The target is large ribosomal subunit protein uL10: MAKTLDQKKKELHIIKDNLQKAKSVVFADFKGIPTESLNKLKNTLIAKNSTFAVYKNTLIEKAINGLKLPTVTLSGPTALVYSFEDALTAIKELFKAQKEGLALEIRQAFLEGRLLNTAEVEQVSKLPNREQLLGQVLSGFNAPLVGFTGSLAGVQRKFLYAINSLKEKKV

The starting binder is a nanobody, numbered sequentially along its chain: EVQLVESGGGLVQAGGSLRLFCAASGFTLSYFDVAWLRQAPGKRREWVALITSGGGIYYADSVKDRFTISRDNAKNTVSLQMNSLKPEDTAIYFCARGGYVQPPLWGQGTQVTVSS

Computed backbone of the complex, before any changes:
């Protein structure tokens, strides 16, 4: 059934709202995954404050452009996997599922306004999660992993400093 | 347009107090983790305080018990109350939203100068 203009407008709003509130979003190809396996993944993600959703590529691209994020070219069926509580949760769960044999293709991700390729997403998946870093800050004594400058989550700190738009503003 | 704007900086004597404000326009600040950072001349930027979207509050050891971060949802602001100021607190203070799909957002900074 073809979607009405009102249904497309509703979906566009949902995509934009999620992109504004999410800590990260992963673009993934789920083609060929059995429905039962995909539902297990979706349930795991929901339990970890993450969301798996599928939309037409043109609608996703329209939402990204409307938020003035870097252009992404999508081909084939695309899933958006949002992480709302921590930037790494969805990324780590997707790589875990892939290692456990699920035919999931992890393509790209948005984090801190940057479009990451597959290799960069994999490197990010290896970082400690925000909850571990915050727990260490709260303890006050396990600082070797978080240190004075590492009180923010490692991913958040790394990306915040790496894209460093503040240095450009200060010049 | 999405902005953060700091205010409240100035010159203060050692032992004095200042209150900094970070005002957001174009988005709802309480949905985001917000940090205060500072940069003294010739030094690296360092974090000072963090308030998470879930209400968690964290401080750098150097300012613990002297500074208080808080959020005012009605005014869409985050503030930093700075007490018992020392000359080493002299810096440009920035508020920032980071760690989201959206690009990081920084204010322009507000100068705090603590004289002896």
């Amino acid at each position: 059934m073809a979607k009405t203009l009102d249904q497309k407008k509703k979906e566009l709003h949902i995509i934009k709202d999620n992109l504004q509130k999410a800590k990260s979003v992963v673009f993934a190809d789920f083609k060929g995954i059995p429905t039962e396996s995909l539902n297990k993944l979706k349930n795991t993600l929901i339990a970890k404050n993450s969301t798996f959703a599928v939309y037409k590529n043109t609608l996703i691209e329209k939402a990204i452009n409307g938020l003035k994020l870097p252009t992404v070219t999508l081909s084939g069926p695309t899933a958006l996997v949002y992480s709302f509580e921590d930037a790494l949760t969805a990324i780590k769960e997707l790589f875990k599922a892939q290692k456990e044999g699920l035919a999931l293709e992890i393509r790209q991700a948005f984090l801190e306004g940057r479009l990451l390729n597959t290799a960069e997403v994999e490197q990010v998946s290896k970082l400690p999660n925000r909850e571990q870093l915050l727990g260490q800050v709260l303890s006050g004594f396990n600082a070797p992993l978080v240190g004075f400058t590492g009180s923010l989550a490692g991913v958040q700190r790394k990306f915040l400093y790496a894209i460093n738009s503040l240095k450009e503003k200060k010049v | 347009e999405v902005q953060l704007v700091e205010s409240g900086g100035g010159l203060v004597q050692a032992g004095g107090s200042l209150r900094l404000f970070c005002a957001a326009s174009g988005f709802t600040l309480s949905y985001f983790d917000v940090a205060w950072l500072r940069q003294a001349p010739g030094k690296r930027r360092e974090w000072v305080a963090l308030i998470t979207s879930g209400g968690g509050i964290y401080y750098a050891d150097s300012v613990k018990d002297r500074f208080t971060i808080s959020r005012d949802n009605a005014k869409n602001t985050v503030s930093l109350q700075m007490n018992s100021l020392k000359p080493e607190d002299t810096a440009i203070y920035f508020c920032a939203r980071g760690g989201y799909v959206q690009p990081p957002l920084w204010g322009q900074g507000t100068q705090v100068t603590v004289s002896s």

Every structure and outcome here is a computed prediction, not a measurement.

## Design 1: Y31R

The binder's Tyr31, in CDR1, rests against the target's Lys21. Changing it to arginine makes the binder about as sticky as before in the prediction, so the starting design remains the parent, the best design so far. The pose shifts and Arg31 finds no lasting partner, which suggests the tyrosine contact adds little at this stage.

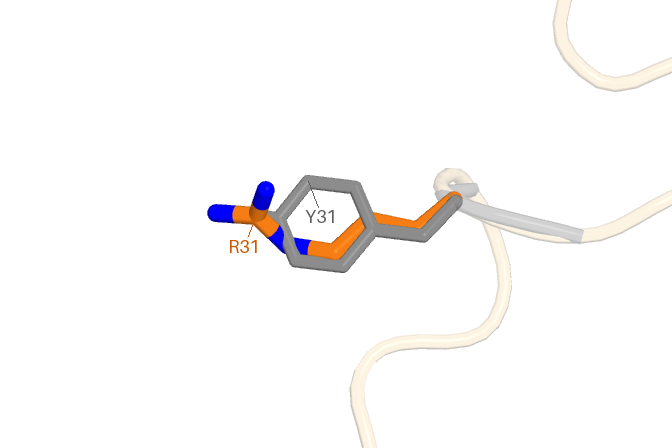
Y31R, with the old binder overlaid on the new pose, the old side chain gray and the new one orange; target residues, otherwise blue, are too distant to appear. Each close-up shows one of several predicted models, with close polar atoms joined by dashes; the description keeps to bonds found in a majority of the models.

## Design 2: G99S and Y100F

In CDR3, Gly99 grazes the target's Lys23 and Glu112, while Tyr100 lies against Lys23 and shares a backbone hydrogen bond with Glu112. With serine and phenylalanine in their places, predicted affinity falls far below the parent's. No reliable pose emerges, so contacts cannot say which change is responsible.

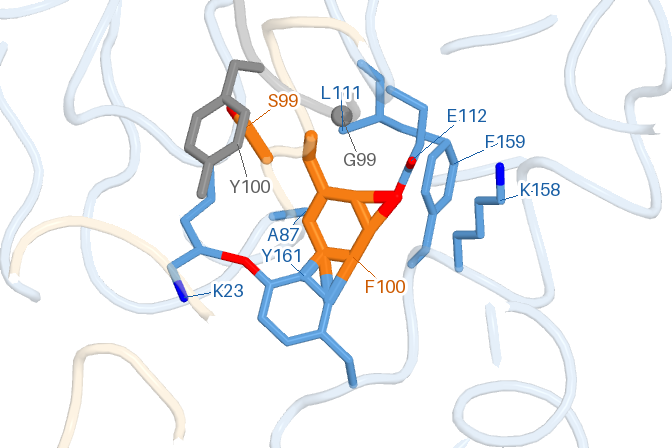
G99S and Y100F, with target residues including Lys23, Leu111 and Glu112.

## Design 3: Y31D

This change puts an acidic aspartate where Tyr31 meets the target's Lys21. The design is expected to come out roughly level with the parent, which stays. Despite the opposite charges, no salt bridge forms: the binder moves and Asp31 holds no steady contact.

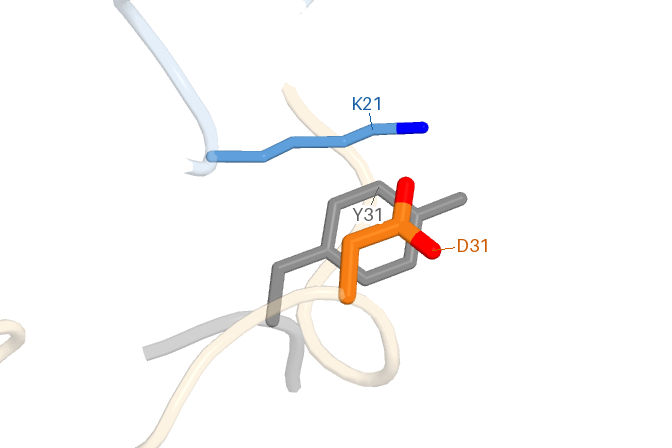
Y31D beside the target's Lys21.

## Design 4: Y100M

Methionine replaces Tyr100, the CDR3 residue touching the target's Lys23 and Glu112. Against the parent, this design ranks higher for predicted binding, and Y100M is carried forward.

Met100 keeps the backbone bond to Glu112 and spreads across the target's Lys21, Ala22 and Lys23. A flexible, nonpolar side chain may fit the lysines' carbon stems better than a rigid ring. In the shifted pose, the binder also gains hydrogen bonds from Ser53 to the target's Lys23 and from Gln102 to the target's Gln20 backbone.

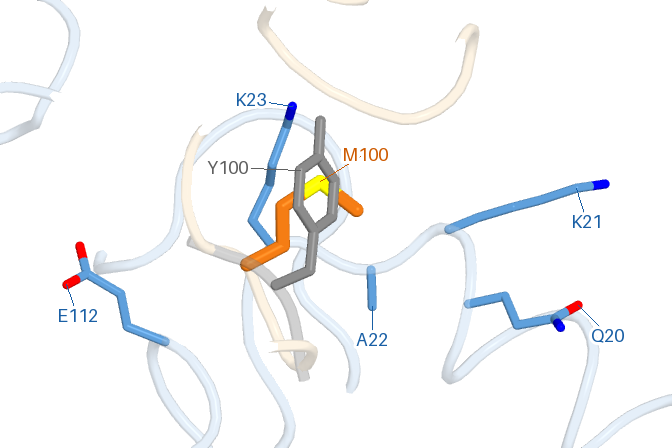
Y100M with the target's Gln20 through Lys23 and Glu112.

## Design 5: G98P

Gly98, a CDR3 residue with no stable target contact, becomes proline. This one is predicted to bind far worse and is dropped. Pro98 only brushes the target's Val137, and the binder's Gln102 loses its bond to Gln20. Proline restricts the backbone, so it may move the loop without gaining much in return.

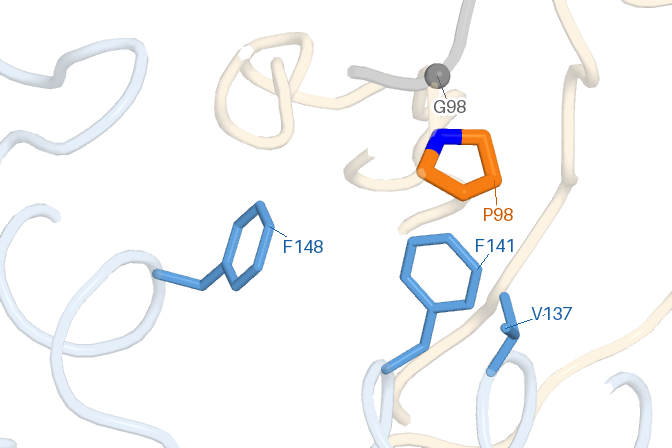
G98P with the target's Val137, Phe141 and Phe148.

## Design 6: D33M and Y58L

Asp33 in CDR1 forms a salt bridge with the target's Lys23, while Tyr58 in CDR2 has no regular partner in this parent. The model suggests that changing them to methionine and leucine leaves affinity far lower. There is no trustworthy pose to inspect. Losing the salt bridge is a plausible cause, though the two changes are not separated.

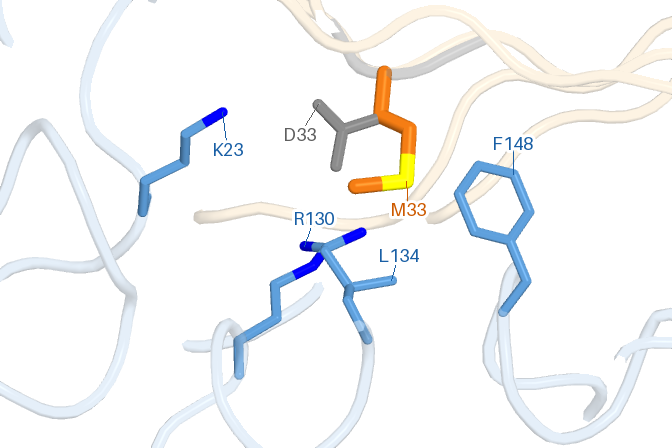
D33M overlaid on the parent's pose, with the target's Lys23, Arg130, Leu134 and Phe148.

## Design 7: G56I and Y58K

Neither Gly56 nor Tyr58 in CDR2 holds on to the target. Isoleucine and lysine here leave the modelled binder about as sticky as the parent, and neither is kept. The pose shifts, but both positions remain unengaged, probably explaining their tolerance.

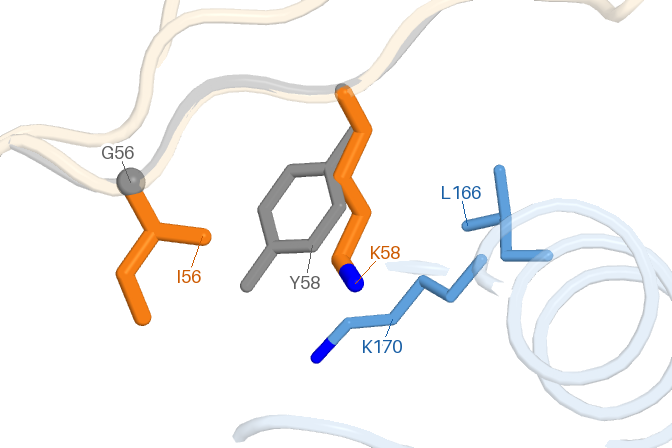
G56I and Y58K, with the old binder overlaid on the new pose, near the target's Leu166 and Lys170.

## Design 8: Q102V

Gln102 in CDR3 leans on the target's Gln20 and hydrogen bonds to its backbone. Changing it to valine brings a steep decline in predicted affinity. Val102 still touches Gln20, but its side chain cannot make that bond. The binder also loses Tyr31's contact with Lys21 and Val101's backbone bond to Lys23. New contacts from Gly99 and Pro104 to the target's Glu112 and Phe141, respectively, apparently do not compensate.

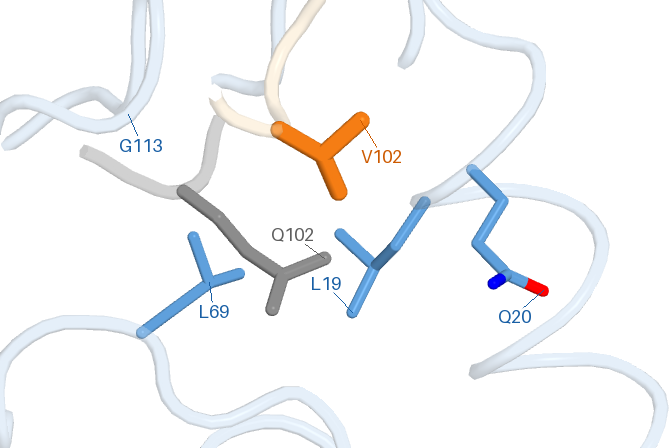
Q102V among the target's Leu19, Gln20, Leu69 and Gly113.

## Design 9: Y31M, D33Y, Q102Y and P103R

All four changes replace residues that touch the target: Tyr31 at Gln20 and Lys21, Asp33 at Lys23, Gln102 at Gln20, and Pro103 at Gly113. By the prediction, this design should finish far behind the parent. It yields no dependable pose, and no single change can be blamed.

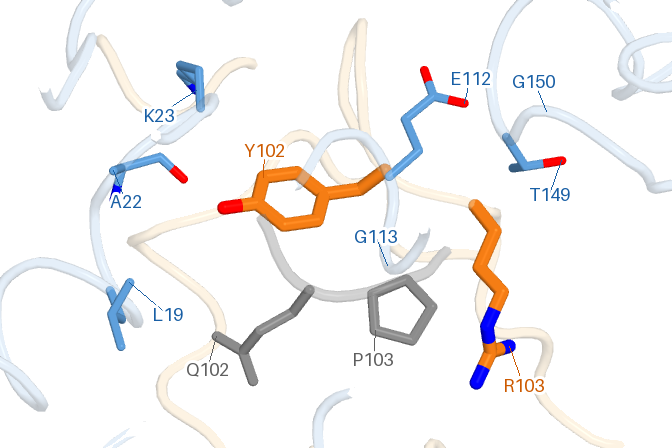
Q102Y and P103R overlaid on the parent's pose, with target residues including Leu19, Glu112 and Gly113.

## Design 10: Y31Q

Glutamine replaces Tyr31, which in this parent lies against both Gln20 and Lys21 of the target. The design ranks far lower for computed binding. Gln31 just skims the target's Lys23, and the binder's Ser53 and Gln102 lose their hydrogen bonds. The ring seemed dispensable in the starting design, but may help hold the pose that came with Met100.

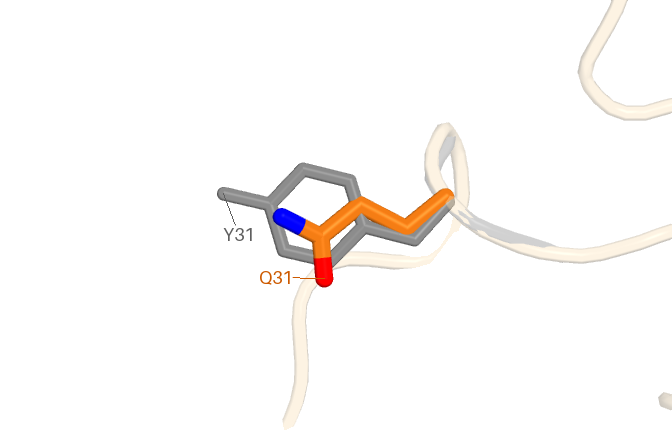
Y31Q, with the old binder overlaid on the new pose and no target residue near enough to draw.

## Design 11: S53R and Y58T

In CDR2, Ser53 hydrogen bonds to the target's Lys23, while Tyr58 makes no steady contact. With arginine and threonine there, the binder is predicted to bind better, and both changes join the parent. Arg53 hydrogen bonds to the target's backbone at Lys21 and Phe84, whereas Thr58 stays unengaged. Arginine's reach and multiple donors are the likelier explanation, although S53R is not tested alone.

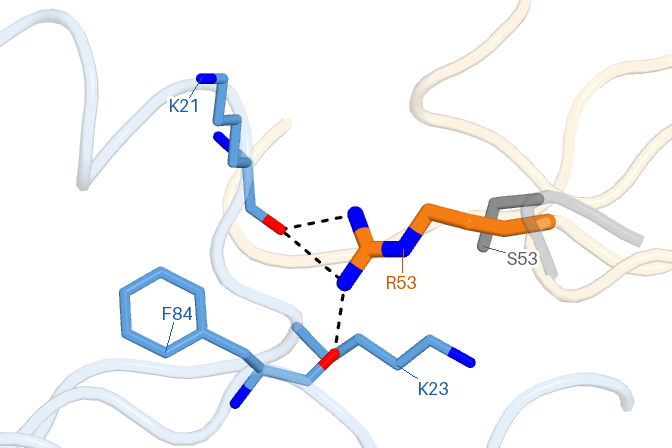
S53R with the target's Lys21, Lys23 and Phe84.

## Design 12: G98P

Gly98 still lacks a steady partner when proline is tried in the new parent. The model puts affinity lower than before, so the parent stands. Pro98 grazes the target's Gln136 and Val137. The binder gains packing on Leu19, Ala22 and Phe141, but its Tyr31 contact and Gln102 hydrogen bond with the target's Gln20 disappear, perhaps outweighing those gains.

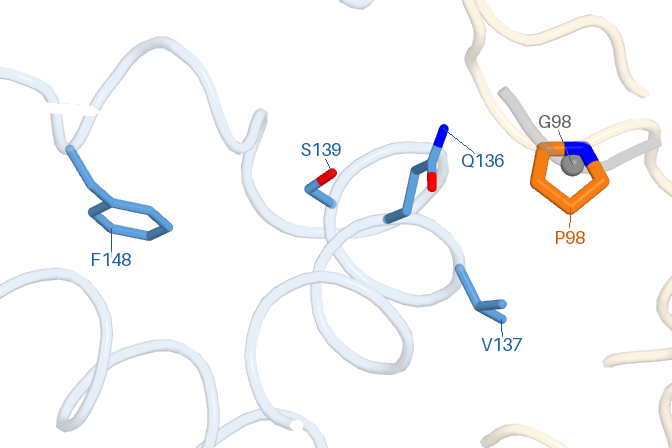
G98P with the target's Gln136, Val137, Ser139 and Phe148.

## Design 13: Y31W, L50K, G98P and Q102V

Tyr31 touches the target's Gln20 and Lys21, and Gln102 bonds to the Gln20 backbone. The binder's Leu50, in CDR2, and Gly98 have no lasting contacts. Together, the four changes make the binder stickier in the prediction, and all are carried forward.

Trp31 spans the target's Asp17, Gln20 and Lys21, and Val102 rests on Gln20. Pro98 now sits against the target's Ser139 and Phe141, with Lys50 just reaching Phe141. Met100 adds a backbone bond to the target's Gly113, while Val101 loses one to Lys23.

G98P and Q102V each hurt as single changes, so context matters. Perhaps the larger tryptophan ring secures the Gln20 region while proline settles on Phe141, but no design isolates that effect.

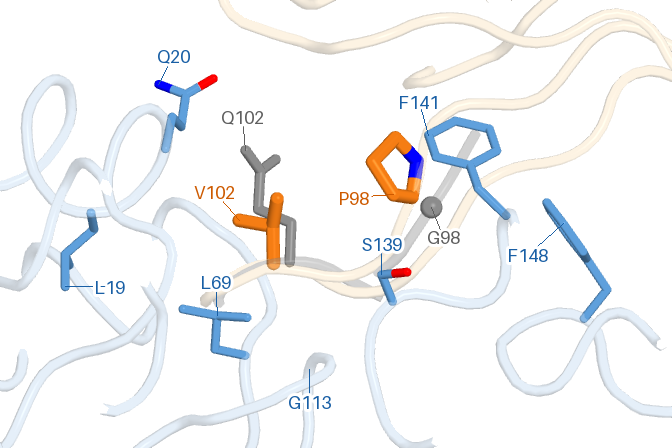
Q102V and G98P, with target residues including Gln20, Ser139 and Phe141.

## Design 14: D33S, K50L, A96S and P98F

Asp33 now has no stable contact, Lys50 and CDR3's Ala96 lightly touch the target's Phe141, and Pro98 presses on Ser139 and Phe141. Replacing all four sends predicted affinity sharply down from the parent. No convincing pose results. Phenylalanine may be too bulky for proline's place, but the other changes could also be responsible.

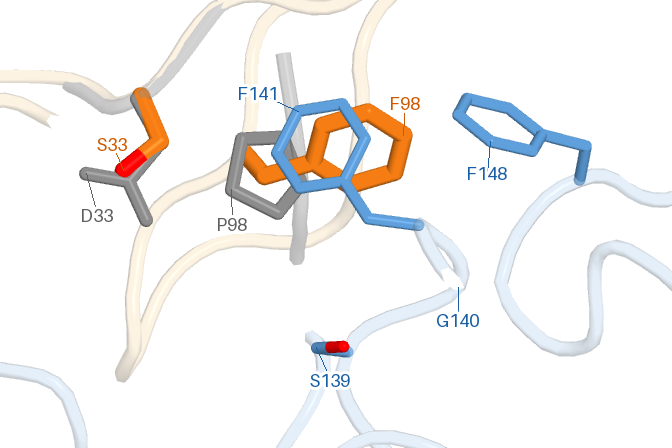
P98F and D33S overlaid on the parent's pose, with the target's Ser139, Gly140, Phe141 and Phe148.

## Design 15: W31Y, P98G, M100Y and V102Q

These changes restore four starting residues. In the parent, Trp31, Met100 and Val102 cover much of the target's Asp17 to Lys23 stretch, and Pro98 meets Ser139 and Phe141. The design is expected to land far behind the parent.

Tyr31 reaches only Lys21, Gly98 and Gln102 make glancing contacts, and Tyr100 lacks methionine's contact with the target's Ala22 and its backbone bond to Gly113. The binder's Ala35 also leaves Phe141. The replaced residues seem to support the interface as a group.

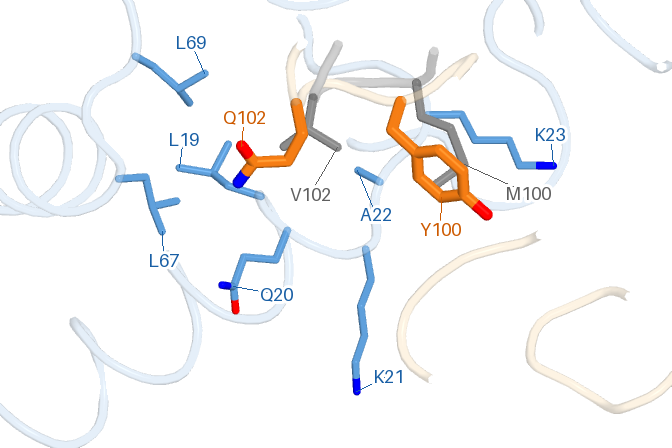
M100Y and V102Q with the target's Leu19 through Lys23, Leu67 and Leu69.

## Design 16: D33G and R97Y

Asp33 has no steady target partner, and Arg97 in CDR3 only skims the target's Phe141. With glycine and tyrosine there, the design ranks far below the parent for predicted binding. No reliable pose forms, and such sparse contacts do not explain the loss. These residues may instead support the binder's loops.

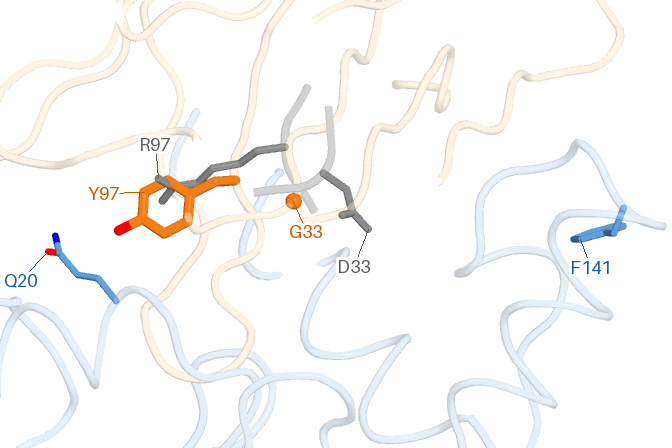
R97Y and D33G with the target's Gln20 and Phe141.

## What the predictions favor

Design 13 is the best overall, with far better predicted binding than the start. It carries Y31W, L50K, S53R, Y58T, G98P, Y100M and Q102V.

Its sequence is: EVQLVESGGGLVQAGGSLRLFCAASGFTLSWFDVAWLRQAPGKRREWVAKITRGGGITYADSVKDRFTISRDNAKNTVSLQMNSLKPEDTAIYFCARPGMVVPPLWGQGTQVTVSS

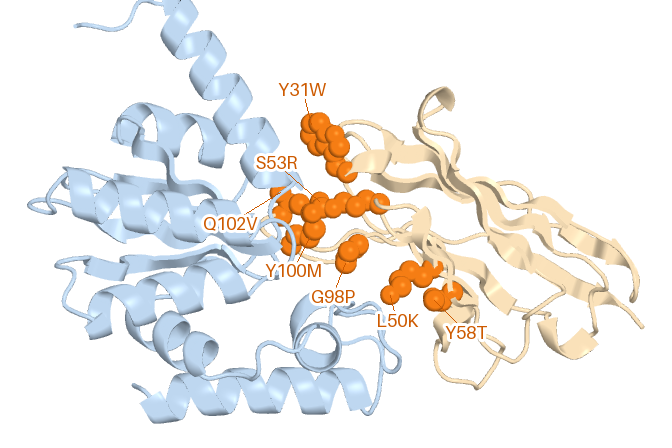
The final complex, with the target pale blue, the binder pale orange and side chains that differ from the start as orange spheres.

The predictions favor a CDR3 that pairs its backbone with the target's: Gly99 with Ser139, Met100 with Glu112 and Gly113, and Val101 with Ala22 and Gly113. They prefer flexible, nonpolar methionine at binder position 100, next to a compact Val101 nestled among the target's Leu19, Val25 and Phe110.

Around that core, they favor a large aromatic at position 31 over the target's Asp17, Gln20 and Lys21, and a long hydrogen bond donor at 53. A second, largely hydrophobic patch sets the binder's Ala35 and Pro98 against Phe141, with framework residues Arg45 on Leu145 and Trp106 on Phe148.

The predictions discourage introducing Pro98 or Val102 alone, since they succeed only together with Trp31 and Lys50. They also discourage removing the ring at 31 once Met100 is present. Asp33 deserves caution too: every design that replaces it loses a reliable pose, although always alongside other changes.